# Fitting a nanobody to a DUF982 protein

How does a binder hold a helical surface where oily and charged side chains lie side by side? Burying the oily ones is favorable, but any charge buried with them gives up water and needs a new partner. That is the problem posed by this target, a DUF982 domain-containing protein from the Rhizobium/Agrobacterium group.

Target sequence: MTDEKPWKRPLTIAIGSVKYVVKSARDAAWLLADKWPVLTGDAFVRALKACAAVMEGKRGGGHARQALIAAARDANLQIEG

Starting nanobody, 125 residues: DVQLVESGGGLVQPGGSLRLSCAASGRTSDILSMGWFRQAPGKEREFVVAILRDVAFSDAVSLEGRFTISRDNAKNTVYLQINSLRPEDTAVYYCASRRRGRGGSIPPPESYPYWGQGTLVTVSS

Backbone model:
């Protein structure tokens, strides 16, 4: 994966008994793909697309961060950060 | 328990195009992501592009949009279209896949556990 700038304020998302620290769109894409409890729905798909757009240089990193927050709230996950 | 077979590599001239295929077989029901990596002689293996839940991810800056992934969902097959080939694209291209992990565990390493044998792309010089 290419380098991208870490977010100034990482997110911590609890999924099951594990807390995941998410520092970038790349981290977010992996978490969504591998561990997300809900693999359908608009918020999930938008978060994946936002991560892709950031990794491709089309959007700023905050775009993926906000989309991930929305997806976590849609999935009723605890978020810190 | 997932097998990946790449095909489509070969010798091409600079400026040419090539389409690689990767067919997945075995226990494919939980395939989460399939992607392409490459390794040039003497270099580390590097990420090219992947598809994740039908969303493509690529390094658009360093690849200048010359690499496009697509997927035939019915066949668990992904394709890599490579356009405007350059000598520096010479590499062994590997298909890799990842299955959905089970919940409640530590996230897996940032890696793909399943790899094909590779297919050689040589851009003549």
């Amino acid at each position: 994966m290419t380098d991208e700038k870490p977010w100034k304020r990482p997110l911590t998302i609890a999924i099951g008994s594990v807390k995941y620290v998410v520092k970038s769109a790349r981290d977010a894409a992996w978490l969504l793909a591998d561990k997300w409890p809900v693999l359908t729905g608009d918020a999930f798909v938008r978060a994946l697309k936002a991560c892709a757009a950031v990794m491709e240089g089309k959007r700023g990193g905050g775009h993926a961060r906000q989309a991930l927050i929305a997806a976590a709230r849609d999935a009723n996950l605890q978020i810190e950060g | 328990d997932v097998q990946l077979v790449e095909s489509g590599g070969g010798l091409v001239q600079p400026g040419g195009s090539l389409r690689l295929s990767c067919a997945a077989s075995g226990r494919t029901s939980d395939i989460l992501s399939m992607g392409w990596f490459r390794q040039a002689p003497g270099k580390e293996r590097e990420f090219v592009v992947a598809i994740l839940r039908d969303v493509a991810f690529s390094d658009a800056v360093s690849l200048e949009g010359r690499f496009t992934i697509s997927r035939d969902n019915a066949k668990n097959t992904v394709y890599l279209q490579i356009n405007s080939l350059r000598p520096e694209d010479t590499a062994v291209y590997y298909c890799a896949s990842r299955r959905r992990g089970r919940g409640g565990s530590i996230p897996p390493p940032e890696s793909y556990p399943y790899w094909g044998q590779g297919t050689l792309v040589t851009v003549s010089s």

Numbering runs sequentially along each chain, with no antibody scheme. Every mutation is in the binder, and each step is compared with the reference, the best design so far. All structures are computed predictions, and all outcomes come from scoring their interfaces, not from measurement.

## 1. S105D

What does a negative charge do in CDR3? The starting design has no reliable docking position, so S105 has no known partner.

The variant ranks about the same, and the start remains the reference. D105 only grazes the target's Y20 and K35, apparently too lightly to matter.

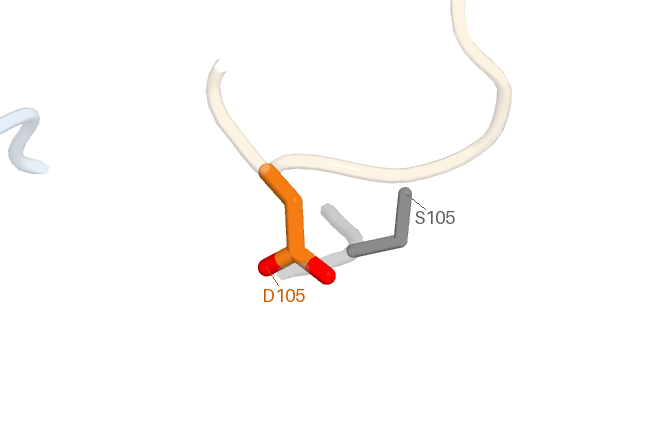
S105D, with the old binder laid onto the new pose, has the old side chain in gray and the new in orange, while no target residue (blue in other close-ups) is near enough to draw. In every panel, a dashed line is a polar contact in that particular model; some don't hold up in repeat predictions, and the text doesn't count them.

## 2. L52G

What happens when L52 in CDR2, also without known contacts, loses its side chain?

The design ranks lower and is set aside. Neither version docks convincingly, so contacts cannot say why.

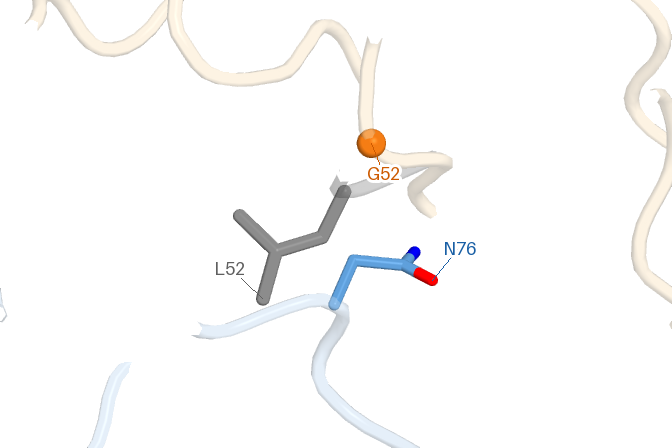
L52G near the target's N76, with the old binder laid onto the new pose.

## 3. R98Y

How does an aromatic ring compare with a long, charged side chain? R98 in CDR3 has no assignable partner yet.

R98Y is predicted to stabilize the complex and becomes the reference. Y98 lies against the target's W30. A flat ring can cover tryptophan without burying a charge, which may help the binder settle.

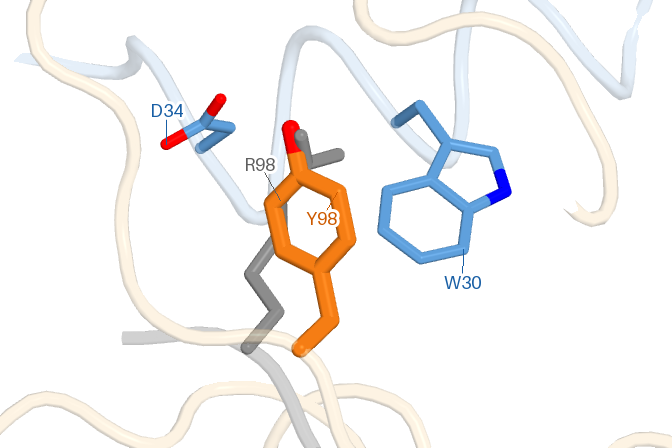
R98Y with the target's W30 and D34.

## 4. L52V

Does one carbon matter? In the new reference, the binder's L52 rests on the target's A29, W30 and A33.

This variant ranks lower, so leucine stays. V52 reaches only A33, and the binder's P107 leaves the target's D34. Alanines offer little height of their own, so this patch probably needs leucine's reach.

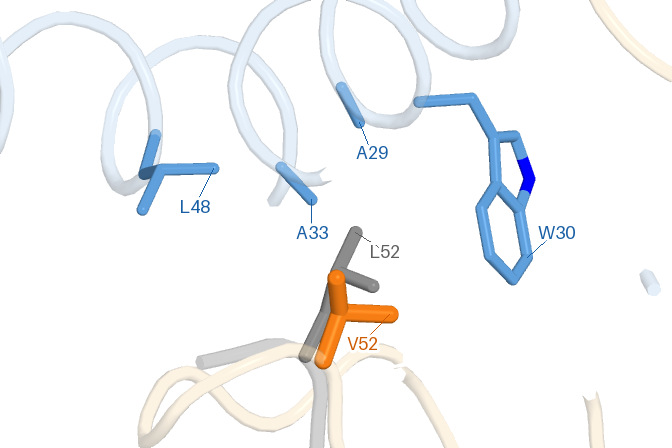
L52V with the target's A29, W30, A33 and L48.

## 5. V55L

What about adding a carbon instead? V55 in CDR2 sits against the target's L48 and K49.

V55L is predicted to destabilize the complex greatly and is dropped. The binder no longer has a dependable pose. Crowding against the helix is plausible, though there are no contacts to confirm it.

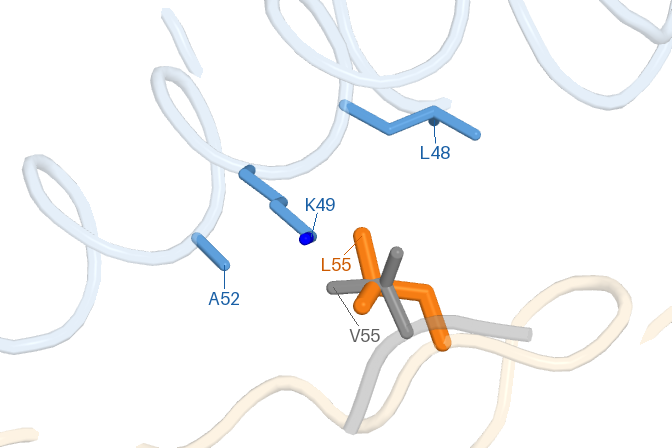
V55L with the target's L48, K49 and A52.

## 6. F57L

Is one hydrophobic side chain as good as another? F57 in CDR2 covers the target's A29, A52 and M55.

Leucine ranks lower and is not kept. Docking becomes uncertain, perhaps because a smaller, branched group cannot span these residues as a ring does.

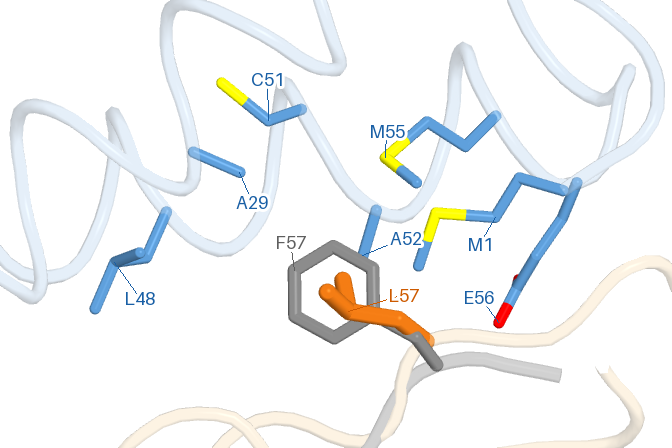
F57L among target residues including A29, A52 and M55.

## 7. S58Y and S105D

What comes of replacing two serines at once? S58 in CDR2 hydrogen-bonds to the target's E56 through both backbone and side chain, while S105 just brushes the target's Y20 and K35.

The pair ranks higher, and both mutations enter the reference. Y58 keeps only the backbone bond, and D105 remains at the fringe. Elsewhere, the binder's A60 meets the target's E56, its G104 backbone bonds to the target's Y20, and its E110 bonds to the backbone of the target's T2.

The gain may come from this wider settling. Neither mutation can claim it, since S105D was tested alone only before the binder had a firm pose.

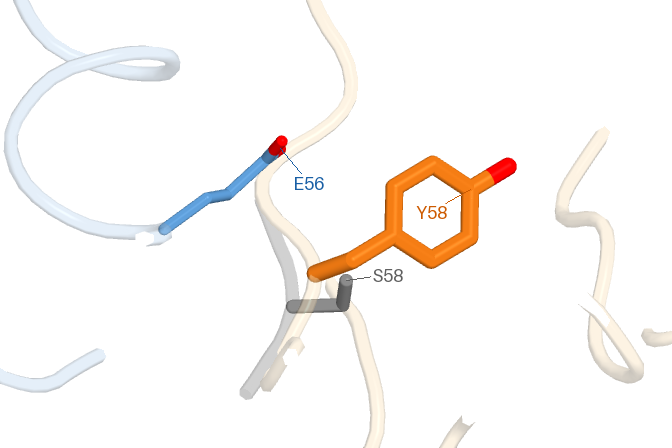
S58Y with the target's E56.

## 8. F57Y and E110K

How does the site respond to an added hydroxyl and a reversed charge? F57 now touches the target's M1, A29, C51, A52 and M55. E110 in CDR3 forms a salt bridge with the target's R26, leans on M1 and bonds to the backbone of M1 and T2.

Together they rank far lower, leaving the reference unchanged. Y57 keeps the ring's partners except M1, but K110 makes no lasting contact. The binder's G104 and P107 also let go of the target's Y20 and D34. Facing an arginine with a lysine is a likely cost, although the hydroxyl may contribute.

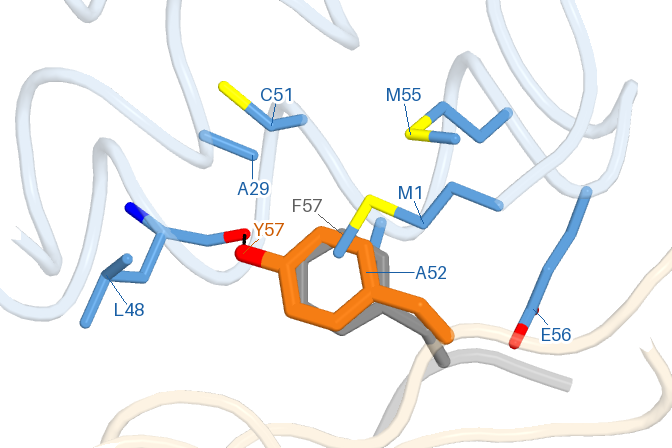
F57Y among target residues including M1, A29, C51, A52 and M55.

## 9. L52G and Y58F

What if two CDR2 residues are trimmed? L52 lies on the target's A29, W30 and A33, and Y58 bonds to the target's E56 through its backbone.

A large destabilization is predicted, and the pair is discarded. No convincing pose remains. Lost leucine packing would fit steps 2 and 4, but the effect of Y58F cannot be separated.

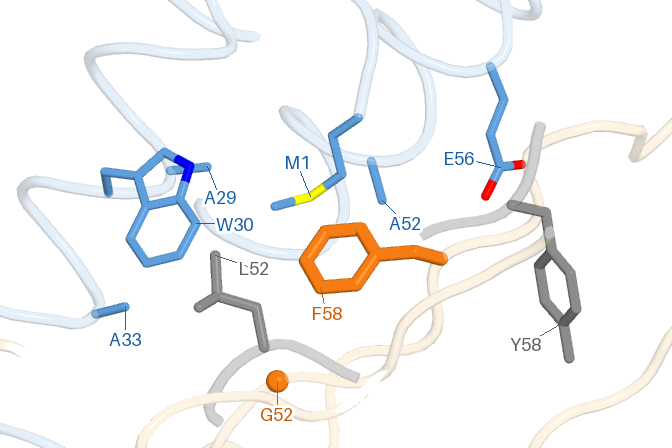
L52G and Y58F, laid onto the earlier design's pose, with target residues including A29, W30, A33 and E56.

## 10. Y98R

With the serines replaced, how does the original arginine fare? Y98 currently leans on the target's W30.

The reversal ranks far lower, so tyrosine stays. R98 still touches W30, yet the binder's F47 and F57 lose the target's M1, and its R53 loses the target's L39. Touching W30 seems insufficient: the ring may also set how the whole binder sits.

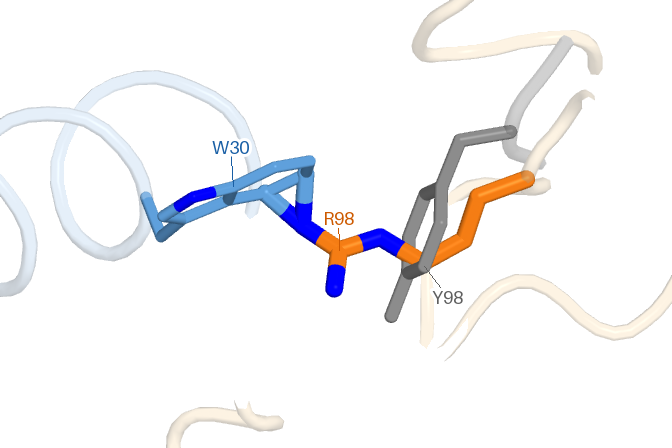
Y98R with the target's W30.

## 11. A56N and P109Y

How do two larger side chains fit? The binder's A56 in CDR2 skims the target's A52 and E56, and P109 in CDR3 rests on the target's R26.

This combination ranks far lower and is dropped. Its placement is unreliable, so the cause is open. Asparagine may crowd the helix, or CDR3 may need proline's stiffness.

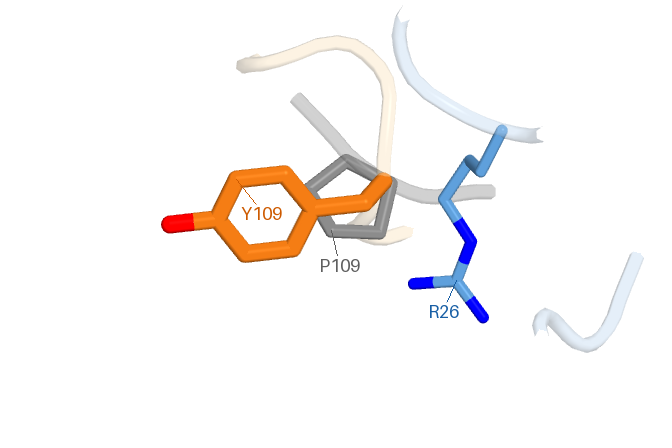
P109Y, laid onto the earlier design's pose, with the target's R26.

## 12. G101L

What does a side chain do where there was none? G101 in CDR3 makes only glancing contact with the target's D34 and K35.

The mutation is predicted to destabilize the complex strongly, and glycine stays. L101 forms a backbone bond to K35, but the binder's A60, G104 and P107 lose the target's E56, Y20 and D34, respectively. Glycine may permit a loop shape that leucine resists.

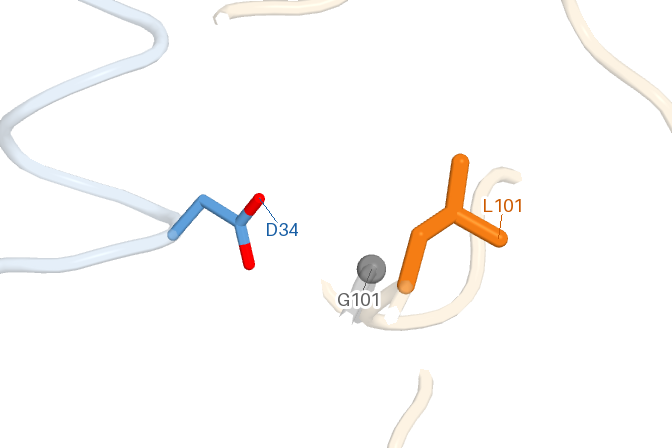
G101L with the target's D34.

## 13. F57R and Y58F

Could a positive charge serve near the target's E56? F57 covers the target's M1, A29, C51, A52 and M55, and the Y58 backbone bonds to E56.

The pair ranks far lower and is not adopted. No trustworthy pose emerges. A charge on that nonpolar patch is a likely burden, though Y58F is again not tested alone.

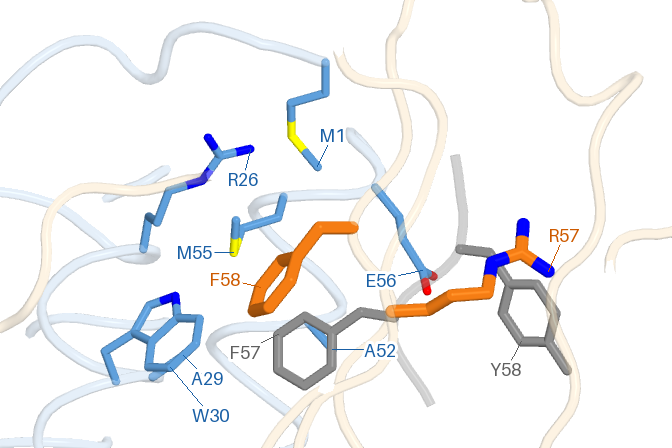
F57R and Y58F among target residues including A29, A52, M55 and E56.

## 14. F57M

How does a flexible hydrophobic chain compare with F57 on that same patch?

Methionine ranks lower, so the reference stands. M57 merely grazes the target's A52 and E56, and the binder's E110 loses its bond to the target's T2. Together with step 6, this suggests that the ring's broad shape matters beyond its oiliness.

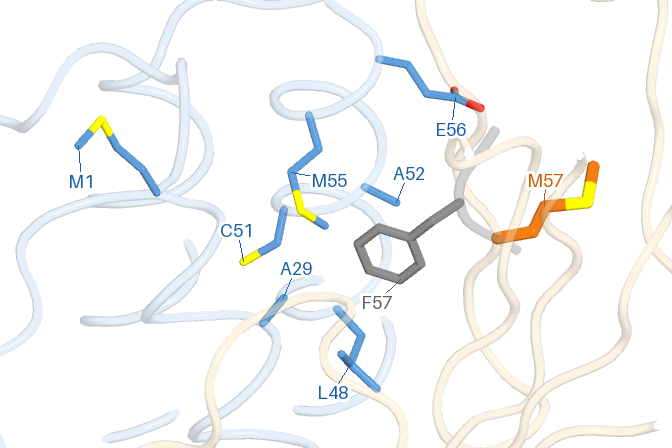
F57M among target residues including A52, M55 and E56.

## 15. R53V and Y58S

What do shorter side chains change in CDR2? R53 bonds to the backbone of the target's A33 and lies along A33, L39 and L48. Y58 has its backbone bond to the target's E56.

The variant ranks far lower and is set aside. V53 touches the target's F44 and L48 without the hydrogen bond, S58 hardly reaches M55 and E56, and the binder's E110 releases the target's T2.

The binder's F57, Y98 and R100 gain contacts with the target's L48, D34 and W36 backbone, respectively. These apparently cannot offset the losses, which neither mutation can be blamed for alone.

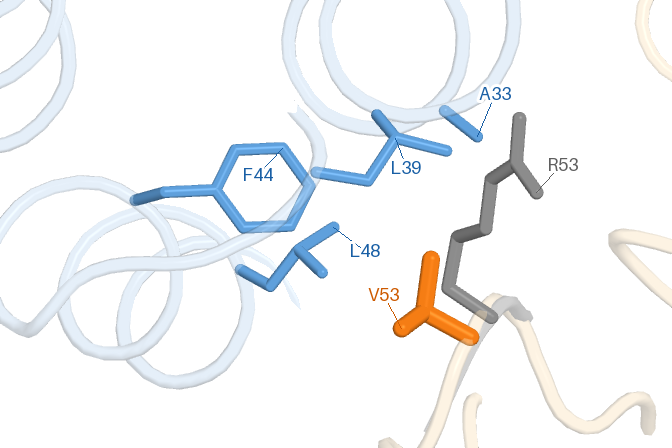
R53V with the target's A33, L39, F44 and L48.

## 16. R53K and Y58P

What if position 53 keeps its charge while 58 turns rigid? The contacts at stake are again those of R53 with the target's A33, L39 and L48, and of Y58 with E56.

These mutations are predicted to destabilize the complex and are not kept. K53 touches only L48. P58 packs against the target's M55 and E56, but the backbone bond is gone, and proline has no amide hydrogen to donate.

The binder's R100 gains the target's K35, W36 and L39, while its F57, A60 and E110 lose the target's M1, E56 and T2, respectively. Charge alone may not replace arginine, although proline confounds the comparison.

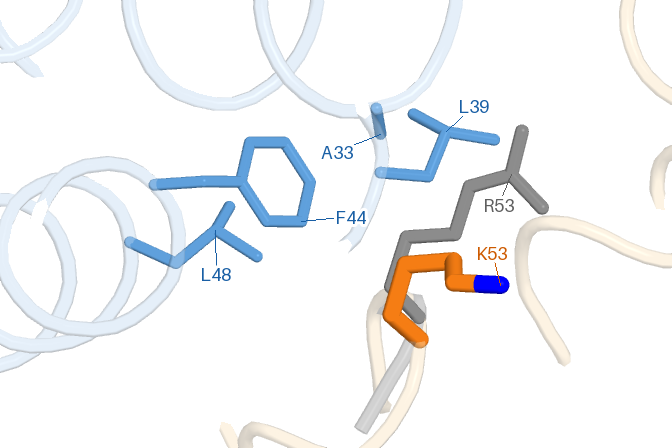
R53K with the target's A33, L39, F44 and L48.

## 17. L32V

What does shortening a leucine do in CDR1? L32 presses on the target's A33 and D34.

L32V ranks far higher and becomes the reference. V32 keeps A33 and leaves D34, which the binder's Y98 now both packs against and hydrogen-bonds to. The binder's F57 gains the target's L48. Meanwhile F57 and E110 lose their packing on the target's M1, and G104 its bond to the target's Y20.

The smaller side chain probably makes room for tyrosine to give the aspartate a polar partner.

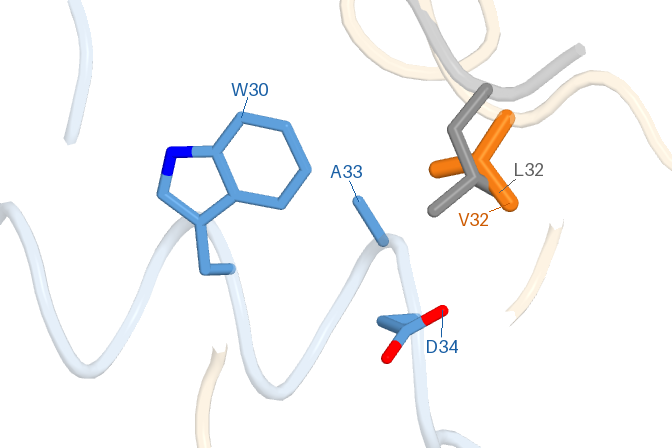
L32V with the target's W30, A33 and D34.

## The resulting design

The best design carries L32V, S58Y, R98Y and S105D. It ranks far higher than the start, and its interface is predicted with confidence.

Final sequence: DVQLVESGGGLVQPGGSLRLSCAASGRTSDIVSMGWFRQAPGKEREFVVAILRDVAFYDAVSLEGRFTISRDNAKNTVYLQINSLRPEDTAVYYCASYRRGRGGDIPPPESYPYWGQGTLVTVSS

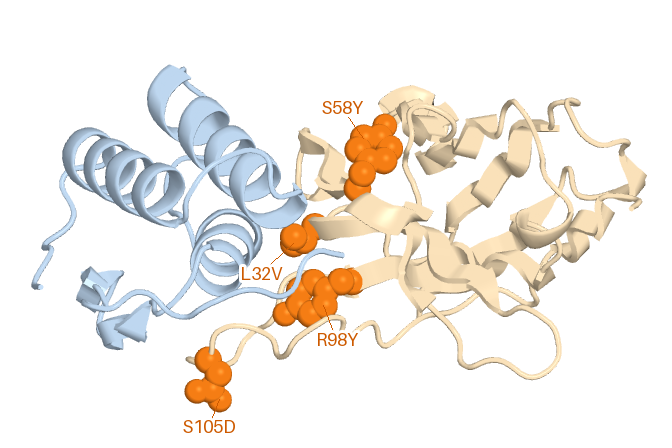
The whole final complex, with the target pale blue, the binder pale orange and the side chains that differ from the start as orange spheres.

## What does this target want?

The predictions favor a close cover over the target's W30, supplied by the binder's S33, L52, Y98, P107 and Y112. Tyrosine suits position 98, where it also bonds to the target's D34, and a compact valine at 32 appears to leave it room.

In CDR2, they favor hydrophobic groups of particular shapes: leucine at 52, valine at 55, and phenylalanine at 57 across the target's A29, L48, C51, A52 and M55. The binder's R53 combines packing with a bond to the target's A33 backbone, and its Y58 backbone holds the target's E56, though neither position was varied alone. CDR3 adds backbone bonds to the target's R26, D34 and K35, with glycine preferred to leucine at 101.

The predictions disfavor shortening 52, lengthening 55, removing the ring at 57 and restoring arginine at 98. Paired mutations suggest, less firmly, avoiding a positive charge at 110 near the target's R26 and larger side chains at 56 and 109.